Reshaping a nanobody interface with GDP-mannose pyrophosphatase

A binding site rich in charged side chains poses a chemical problem: water already satisfies those groups, so a binder must replace whatever hydration it strips away. The site here, on GDP-mannose pyrophosphatase from Spirochaetes bacterium DG_61, mixes lysines, arginines and acidic residues with a few hydrophobic ones, spread over helix, strand and loop. All structures and substitution effects described here come from computation, not experiment.

Target sequence: MSIHHKQFELPGGKKGNYFYMHTRGSAMTIPVAEDGKILLVKQYRYLMDEASLEIPCGGIKDGQSEEDAARAELIEETGYDCKKLKRVGGFVPYNGLSDEYCTVFIAWNLSKVEANPDETEQIEVVPLSPEEIDRLIQKNRILDGMSIAGWTLARNHIK

Starting nanobody sequence: QVQLAETGGGLVQPGGARTLSCAASESIFSTYFTGWYRQAPGKPRELVAEISSGGGTKYGDSLKGRFTISRDNAANTVNLQMNNLAPEDTALYYCNAVYILDGERREYWGQGTQVTVSS

Here is the predicted structure of the unmutated complex.
């Protein structure tokens, strides 16, 4: 992540400046359990000063494909791997601030990993039906904009 | 192309044990779910055991406890320990690797190894 400066031309030949944050992008993974529930994660967000229900998502690292990032973040945040992964779209989280593009995946055939890493953060997994997620968004109980956007893209692929 | 080669089959006395091994021609275990299926004559192929890339395991009905799947990533092998074998376990045992990305099923099968439990 870095701050970039670009000059551009305005009408009349004048110059403007634009500053933005550069990123490799992110990958979001909607994990569908065997019973049709979606594995959300619950994390404390300092700026919200409360716990936030979110879809697993993380930054893409150097040399990492979008699908590898999606799978890695799923494992890290939920402790589950997946046999089936499908790209369903993407979105730009904040086009006025950053060039970030978030690629959205759905994961099926989940399998819990056995490893307990020493350094990974512990995040509470909250299984919810698709209908419960719809309701929580409508009642303003899910406030993470990236989760709302990713859910919107994925919802029609989930029964 | 990925090739899977099973070893360890053969004739076993009832109550006996046997370890099957599946060697992959290249490193696939970081991506693929791998495992064992079996097929007895006149029956459909069925899951025996499967291990995820992250180490999670799944077993066919009533096989957990007698059969144990494990994996050696450095050797590129997935192994099946079978204990307390009975004539009903007689089958052709196949190694499998599978991953599905964007609707594309990437799947490999070995040629199989026969396990025969005498009656």
């Amino acid at each position: 992540m870095s701050i970039h400066h670009k000059q551009f031309e305005l009408p009349g030949g004048k110059k403007g400046n634009y500053f933005y944050m550069h990123t490799r992008g992110s990958a979001m993974t909607i994990p569908v359990a065997e019973d049709g529930k979606i594995l959300l994660v619950k994390q404390y967000r300092y700026l919200m000063d409360e716990a936030s229900l979110e879809i697993p998502c993380g930054g893409i690292k150097d040399g990492q494909s979008e699908e590898d990032a999606a799978r890695a973040e799923l494992i890290e945040e939920t402790g589950y791997d997946c046999k089936k992964l499908k790209r369903v779209g993407g979105f730009v989280p904040y086009n006025g601030l950053s060039d970030e593009y978030c690629t959205v995946f759905i994961a099926w055939n989940l399998s819990k990993v056995e490893a307990n890493p020493d350094e990974t953060e512990q995040i509470e997994v909250v299984p919810l039906s698709p209908e419960e997620i719809d309701r929580l968004i409508q009642k303003n109980r899910i406030l993470d904009g990236m989760s709302i956007a990713g859910w919107t893209l994925a919802r029609n692929h989930i029964k | 192309q990925v090739q899977l080669a099973e070893t360890g089959g053969g004739l076993v006395q009832p109550g006996g044990a046997r370890t099957l091994s599946c060697a992959a021609s290249e490193s696939i275990f970081s991506t693929y779910f791998t495992g064992w299926y079996r097929q007895a004559p006149g029956k459909p192929r069925e899951l025996v055991a499967e291990i995820s890339s992250g180490g999670g395991t799944k077993y066919g009905d009533s096989l957990k406890g007698r059969f144990t799947i494990s994996r050696d990533n450095a050797a590129n092998t997935v192994n099946l320990q079978m204990n307390n074998l009975a004539p009903e376990d007689t089958a052709l045992y196949y190694c499998n690797a599978v991953y599905i990305l964007d609707g594309e099923r990437r799947e490999y099968w070995g040629q199989g190894t026969q396990v025969t439990v005498s009656s």

Numbering runs sequentially along each chain and follows no antibody scheme. At the outset, the binder's CDR1 and CDR2 loops meet the target around Arg71, Asp81 and Lys83, while CDR3 runs along the target strand from Lys83 to Arg87. Each step makes substitutions in the binder and is compared with the template, meaning the best design so far.

1. Phe33Leu + Ser53Phe + Leu101Phe alters all three loops. Phe33 rests on the target's Asp81, Cys82, Lys83 and Ser111, Ser53 hydrogen-bonds to its Arg71 and Asp81, and Leu101 lies against its Glu67 and Leu85. Introduced into the binder, the trio gives a predicted affinity that is severely compromised. No reliable binding mode emerges. Losing the serine hydroxyl or the ring at 33 could be responsible, but the effects cannot be separated.

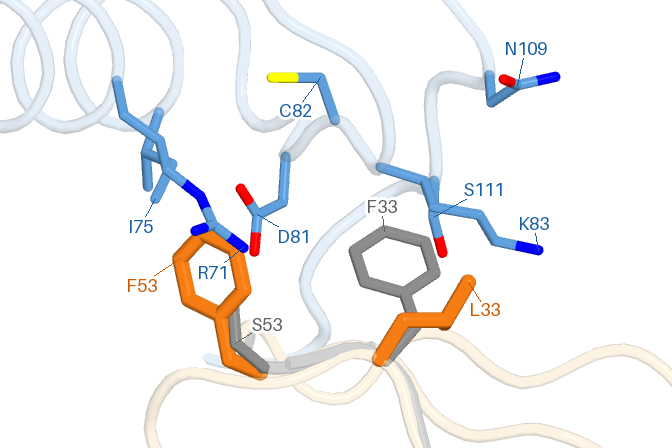
Phe33Leu and Ser53Phe overlaid on the template's pose near target Arg71, Asp81 and Lys83, with old side chains gray, new ones orange and target residues blue. Dashes in these pictures mark polar contacts in a single prediction; the discussion ignores those that don't recur across predictions.

2. Phe33Lys changes only the CDR1 ring that covers the target's Asp81 to Lys83. Computed affinity falls far below that of the template, and the variant cannot be placed with confidence. A flexible cation probably makes a poor replacement for a flat packing surface, particularly beside the target's positive Lys83.

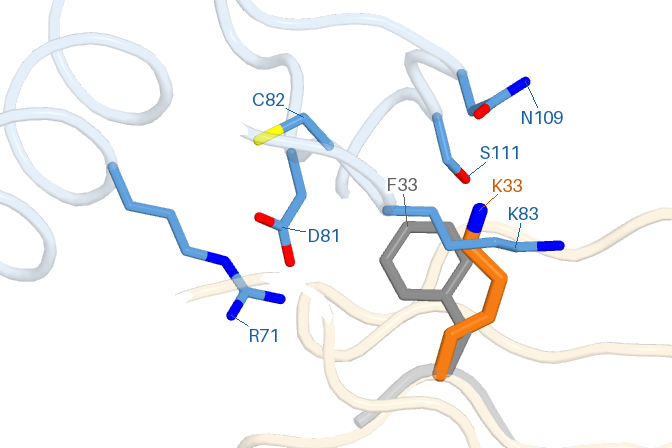
Phe33Lys overlaid on the template's pose near target Asp81, Cys82, Lys83 and Ser111.

3. Gly54Phe + Gly56Phe puts two rings into CDR2. The backbone of Gly54 hydrogen-bonds to the target's Asp81, and Gly56 grazes its Ser111 to Glu114. Under this variant, interaction with the target is predicted to be strongly disfavoured. The complex is too uncertain to reveal contacts, though two bulky groups may crowd the loop or distort its turn.

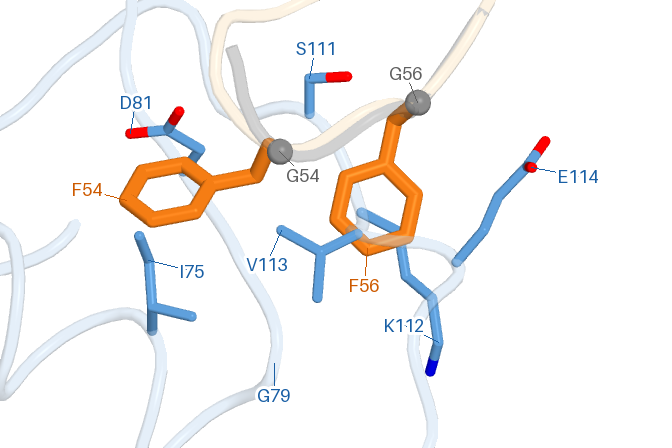
Gly54Phe and Gly56Phe overlaid on the template's pose near target Ile75, Asp81 and Val113.

4. Ser30Asp + Glu50Asp affects a serine that only brushes the target's Arg71 and a glutamate that forms a salt bridge with its Lys83. The pair gives a modelled affinity that is badly compromised, with no trustworthy pose. Aspartate keeps the charge at 50 but is one methylene shorter and may not reach the lysine. Asp30 could also contribute.

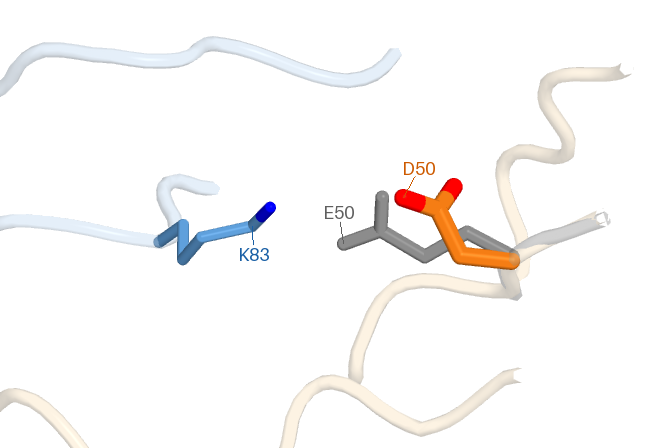
Glu50Asp overlaid on the template's pose beside target Lys83.

5. Gly55Asn + Tyr99Asp + Asp102Tyr spans CDR2 and CDR3. Gly55 scarcely meets the target's Glu114, and Tyr99 packs against its Arg71 and Lys83. Asp102 pairs backbones with target Leu85 and holds Arg87 by a salt bridge and a hydrogen bond to its backbone. Predicted affinity stands far below the template's, and no dependable complex forms in the model. Removing both an aromatic surface and a charge pair from CDR3 is a plausible cause.

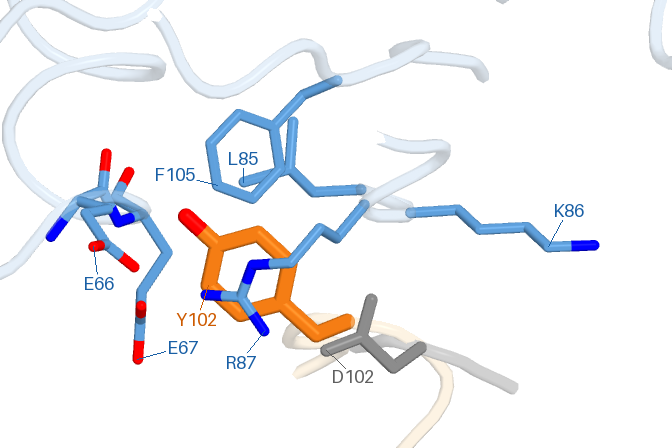
Asp102Tyr overlaid on the template's pose near target Leu85, Lys86 and Arg87.

6. Gly54Ala + Ile100Glu adds a methyl group and a carboxylate. Gly54 bonds to the target's Asp81 through its backbone, while Ile100 pairs backbones with target Lys83 and Leu85 and leans on Lys84. Interaction is predicted to be favoured, and this variant becomes the template. Those contacts survive, Ala54 reaches the target's Ile75 and Val113, and Glu100 forms a salt bridge with Lys84. The binder's Ser52 also begins to pack against and hydrogen-bond to Asp81, although its Asp102 no longer shows the Arg87 salt bridge. The snug methyl, the complementary charge or both may account for the gain.

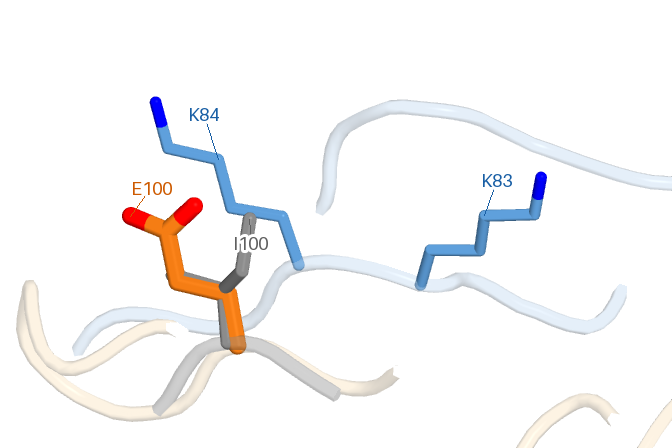
Ile100Glu beside target Lys83 and Lys84.

7. Phe33Asp + Ser53Thr + Asp102Ser replaces the ring over the target's Asp81 to Lys83, the serine bonded to its Arg71 and Asp81, and the aspartate bonded to its Leu85 and Arg87. Together they give an expected affinity that is greatly compromised, and the pose is unresolved. An acid beside target Asp81 may be repelled, and step 2 already suggests that the ring matters, but the other substitutions could share the blame.

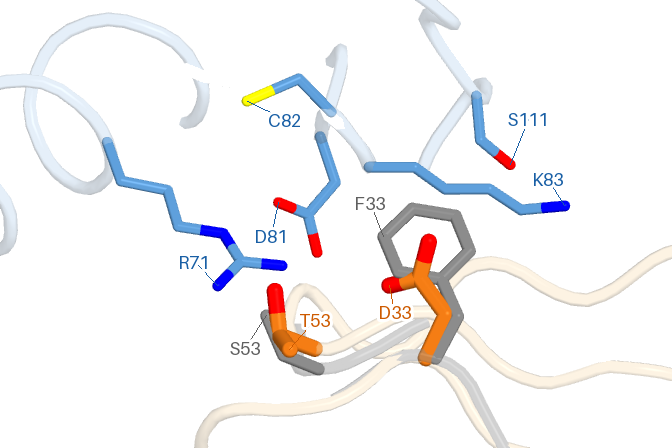
Ser53Thr and Phe33Asp overlaid on the template's pose near target Arg71, Asp81 and Lys83.

8. Thr31His + Asp102Tyr acts at both ends of the interface. The backbone of Thr31 hydrogen-bonds to the target's Arg71, and Asp102 bonds to the backbone of its Leu85 and Arg87. Computed affinity lies far below the template's, without a credible binding mode. Either ring may be too large for its place. Asp102Tyr also appears in step 5, but neither step isolates it.

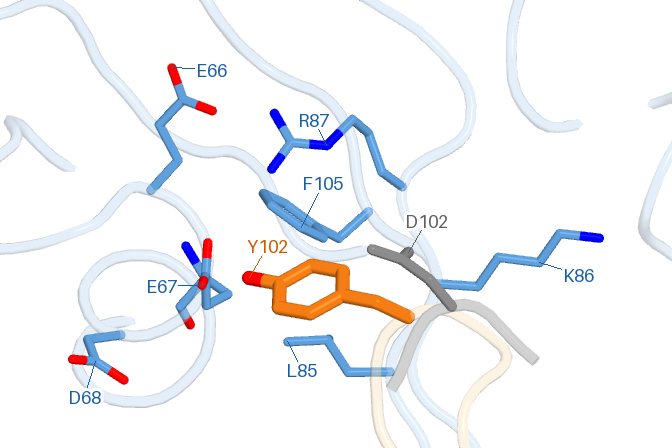
Asp102Tyr overlaid on the template's pose near target Glu67, Leu85 and Arg87.

9. Ser52Leu exchanges the small hydroxyl side chain that nestles against and hydrogen-bonds to the target's Asp81. Interaction is expected to be heavily disfavoured, and the model finds no convincing placement. Leucine cannot donate a side-chain hydrogen bond, and probably presses nonpolar bulk against a carboxylate that needs a polar partner.

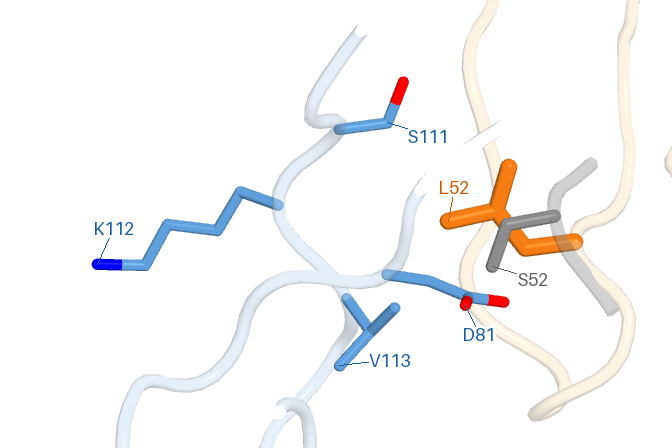
Ser52Leu near target Asp81, Ser111, Lys112 and Val113.

10. Gly55Asp changes a CDR2 residue that now has no lasting contact with the target. It gives a predicted affinity that is improved, and Asp55 joins the template. The aspartate makes no stable contact either. Meanwhile the binder's Ala54 loses its backbone bond to target Asp81, and its Val98 eases away from target Lys83. The contacts do not explain this gain.

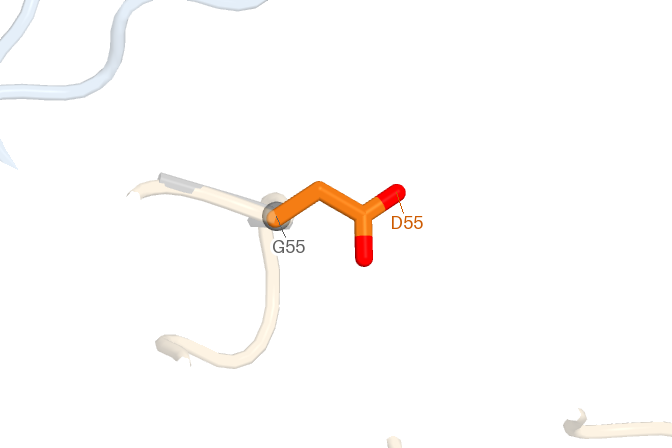
Gly55Asp, with no target residue close enough to be drawn.

11. Val98Ile + Tyr99Trp + Glu107Asp makes three conservative changes in CDR3. Val98 skims the target's Lys83, Tyr99 packs against its Arg71 and Lys83, and Glu107 has no regular partner. Modelled affinity stands above that of the template, so all three are carried forward. Trp99 keeps the tyrosine's contacts and extends to target Cys82 and Leu85, while Ile98 and Asp107 remain as peripheral as their predecessors. The broader indole ring is the likeliest contributor, though it is not tested alone.

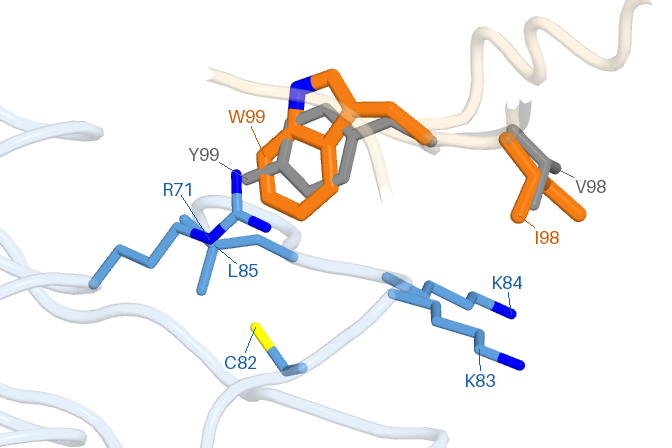
Tyr99Trp and Val98Ile near target Arg71, Cys82, Lys83 and Leu85.

12. Thr31Glu introduces an acid where the binder's backbone hydrogen-bonds to the target's Arg71. Interaction is predicted to be strongly disfavoured. Glu31 forms no salt bridge and loses steady contact altogether. The longer side chain may disturb the local backbone, which shows that a nearby opposite charge does not guarantee a pairing.

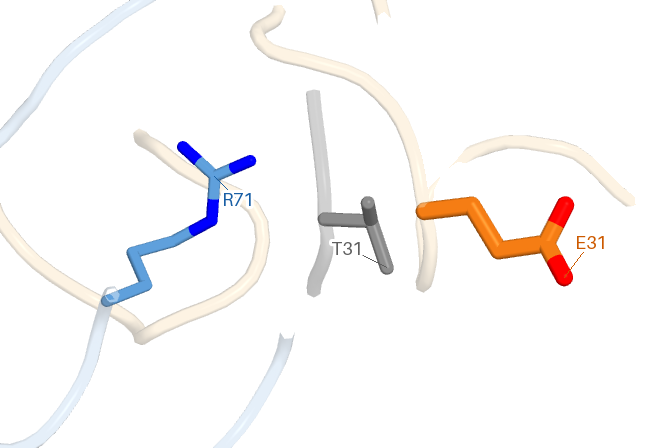
Thr31Glu near target Arg71.

13. Ser53Gly + Leu101Tyr removes the serine bonded to the target's Arg71 and Asp81 and enlarges the leucine lying on its Glu67 and Leu85. The pair gives a computed affinity that is compromised. Tyr101 keeps the leucine's contacts, adds target Phe105 and hydrogen-bonds to Arg87. However, Gly53 merely grazes Arg71, and the binder's Ala54 leaves target Ile75. The losses in CDR2 probably outweigh anything the tyrosine offers.

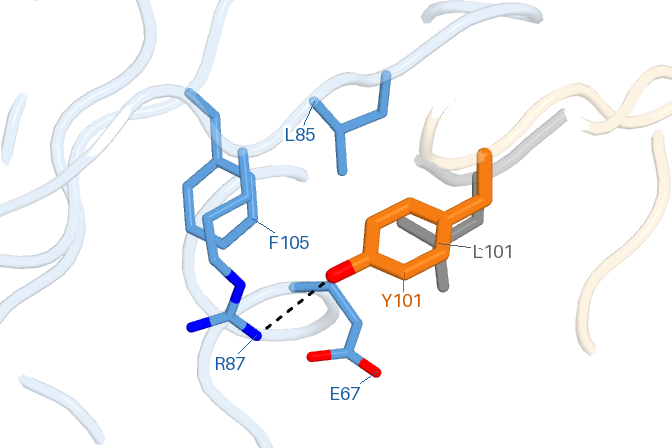
Leu101Tyr near target Glu67, Leu85, Arg87 and Phe105.

14. Ser52Arg + Trp99Asp puts charges in place of the serine on the target's Asp81 and the indole spanning its Arg71, Cys82, Lys83 and Leu85. Expected affinity drops far below the template's, leaving no reliable pose. Both charges look complementary on paper, but arginine may be too large at 52, as leucine may be, and aspartate cannot supply the indole's packing.

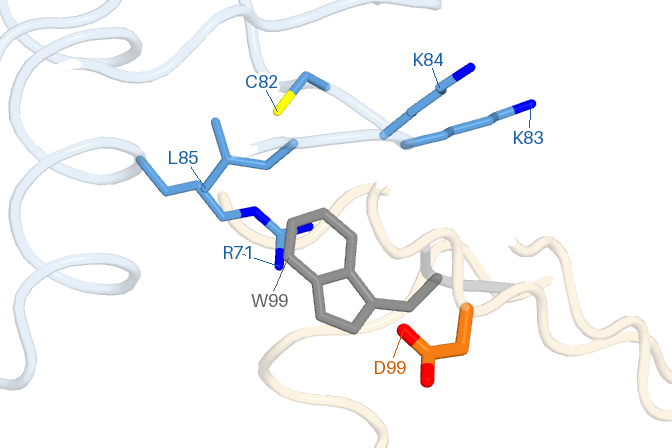
Trp99Asp overlaid on the template's pose near target Arg71, Cys82, Lys83 and Leu85.

15. Thr31Ser + Gly56His trims the threonine whose backbone bonds to the target's Arg71 and enlarges a glycine that brushes its Lys112 to Glu114. Interaction is predicted to be disfavoured. Ser31 keeps the bond and His56 settles against target Val113, but the binder's Ser52 loses its hold on target Asp81, and Ser53 loses its backbone bond there. The histidine may displace CDR2, although Ser31 cannot be ruled out.

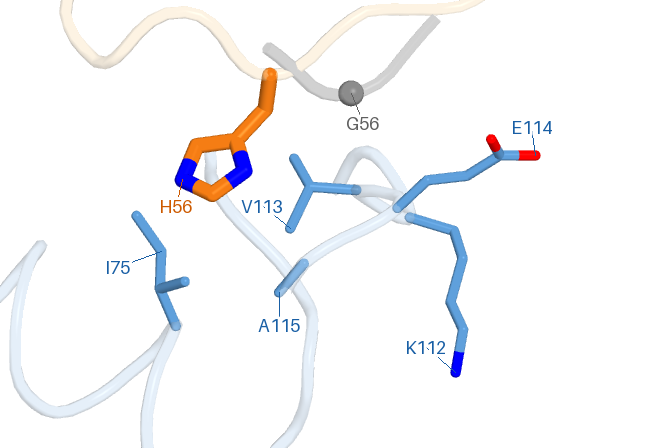
Gly56His near target Lys112, Val113 and Glu114.

16. Thr34Ile alters a CDR1 residue with no persistent target contact. It gives a predicted affinity that is essentially conserved, and the template stays unchanged. Ile34 also stays clear of the target, which probably explains the lack of effect.

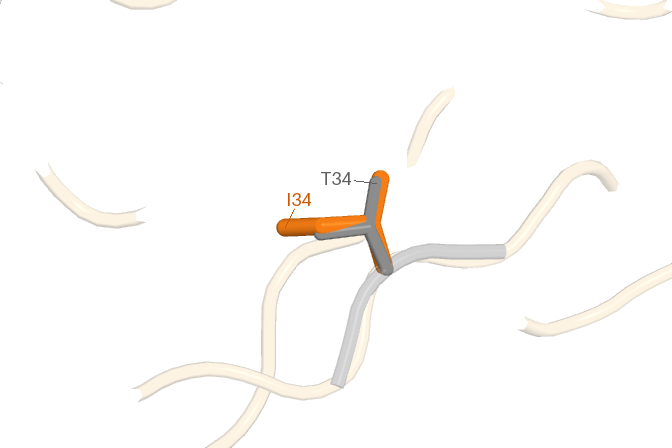
Thr34Ile, with no target residue close enough to be drawn.

The best design overall is the template from step 11, carrying Gly54Ala + Gly55Asp + Val98Ile + Tyr99Trp + Ile100Glu + Glu107Asp. It is predicted to bind far better than the starting nanobody, though its modelled interface is only moderately confident.

Final nanobody sequence: QVQLAETGGGLVQPGGARTLSCAASESIFSTYFTGWYRQAPGKPRELVAEISSADGTKYGDSLKGRFTISRDNAANTVNLQMNNLAPEDTALYYCNAIWELDGERRDYWGQGTQVTVSS

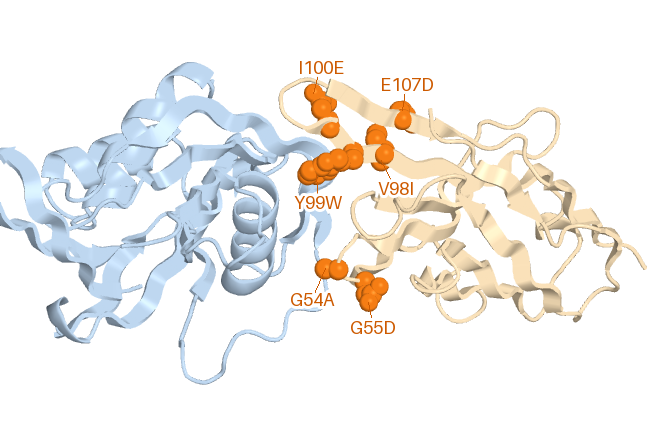
The final complex, with the target pale blue, the binder pale orange and side chains that differ from the start as orange spheres.

Against this target, the predictions favour aromatic packing surrounded by closely fitted hydrogen bonds. The binder's Phe33 and Trp99 cover the target around Cys82 and Lys83, with Glu50 supplying a salt bridge to that lysine. Small hydroxyl side chains at binder positions 52 and 53 serve the target's Asp81, while Ser53 and the Thr31 backbone hold its Arg71. A methyl group at 54 suits target Ile75.

In CDR3, binder positions 100 and 102 pair backbones with the target strand at Lys83 and Leu85, and Leu101 packs between them. The favoured design has acids at both pairing positions, although neither keeps a salt bridge in the final model.

The predictions argue against charge in place of the rings at binder positions 33 and 99, bulk at 52 and glutamate at 31. Less certainly, since they appear only in combinations, they also discourage large side chains at 54 and 56, a shorter acid at 50 and replacement of Ser53 or Asp102. A new contact appears worthwhile only when the hydrogen bonds around the target's Arg71 and Asp81 remain largely intact.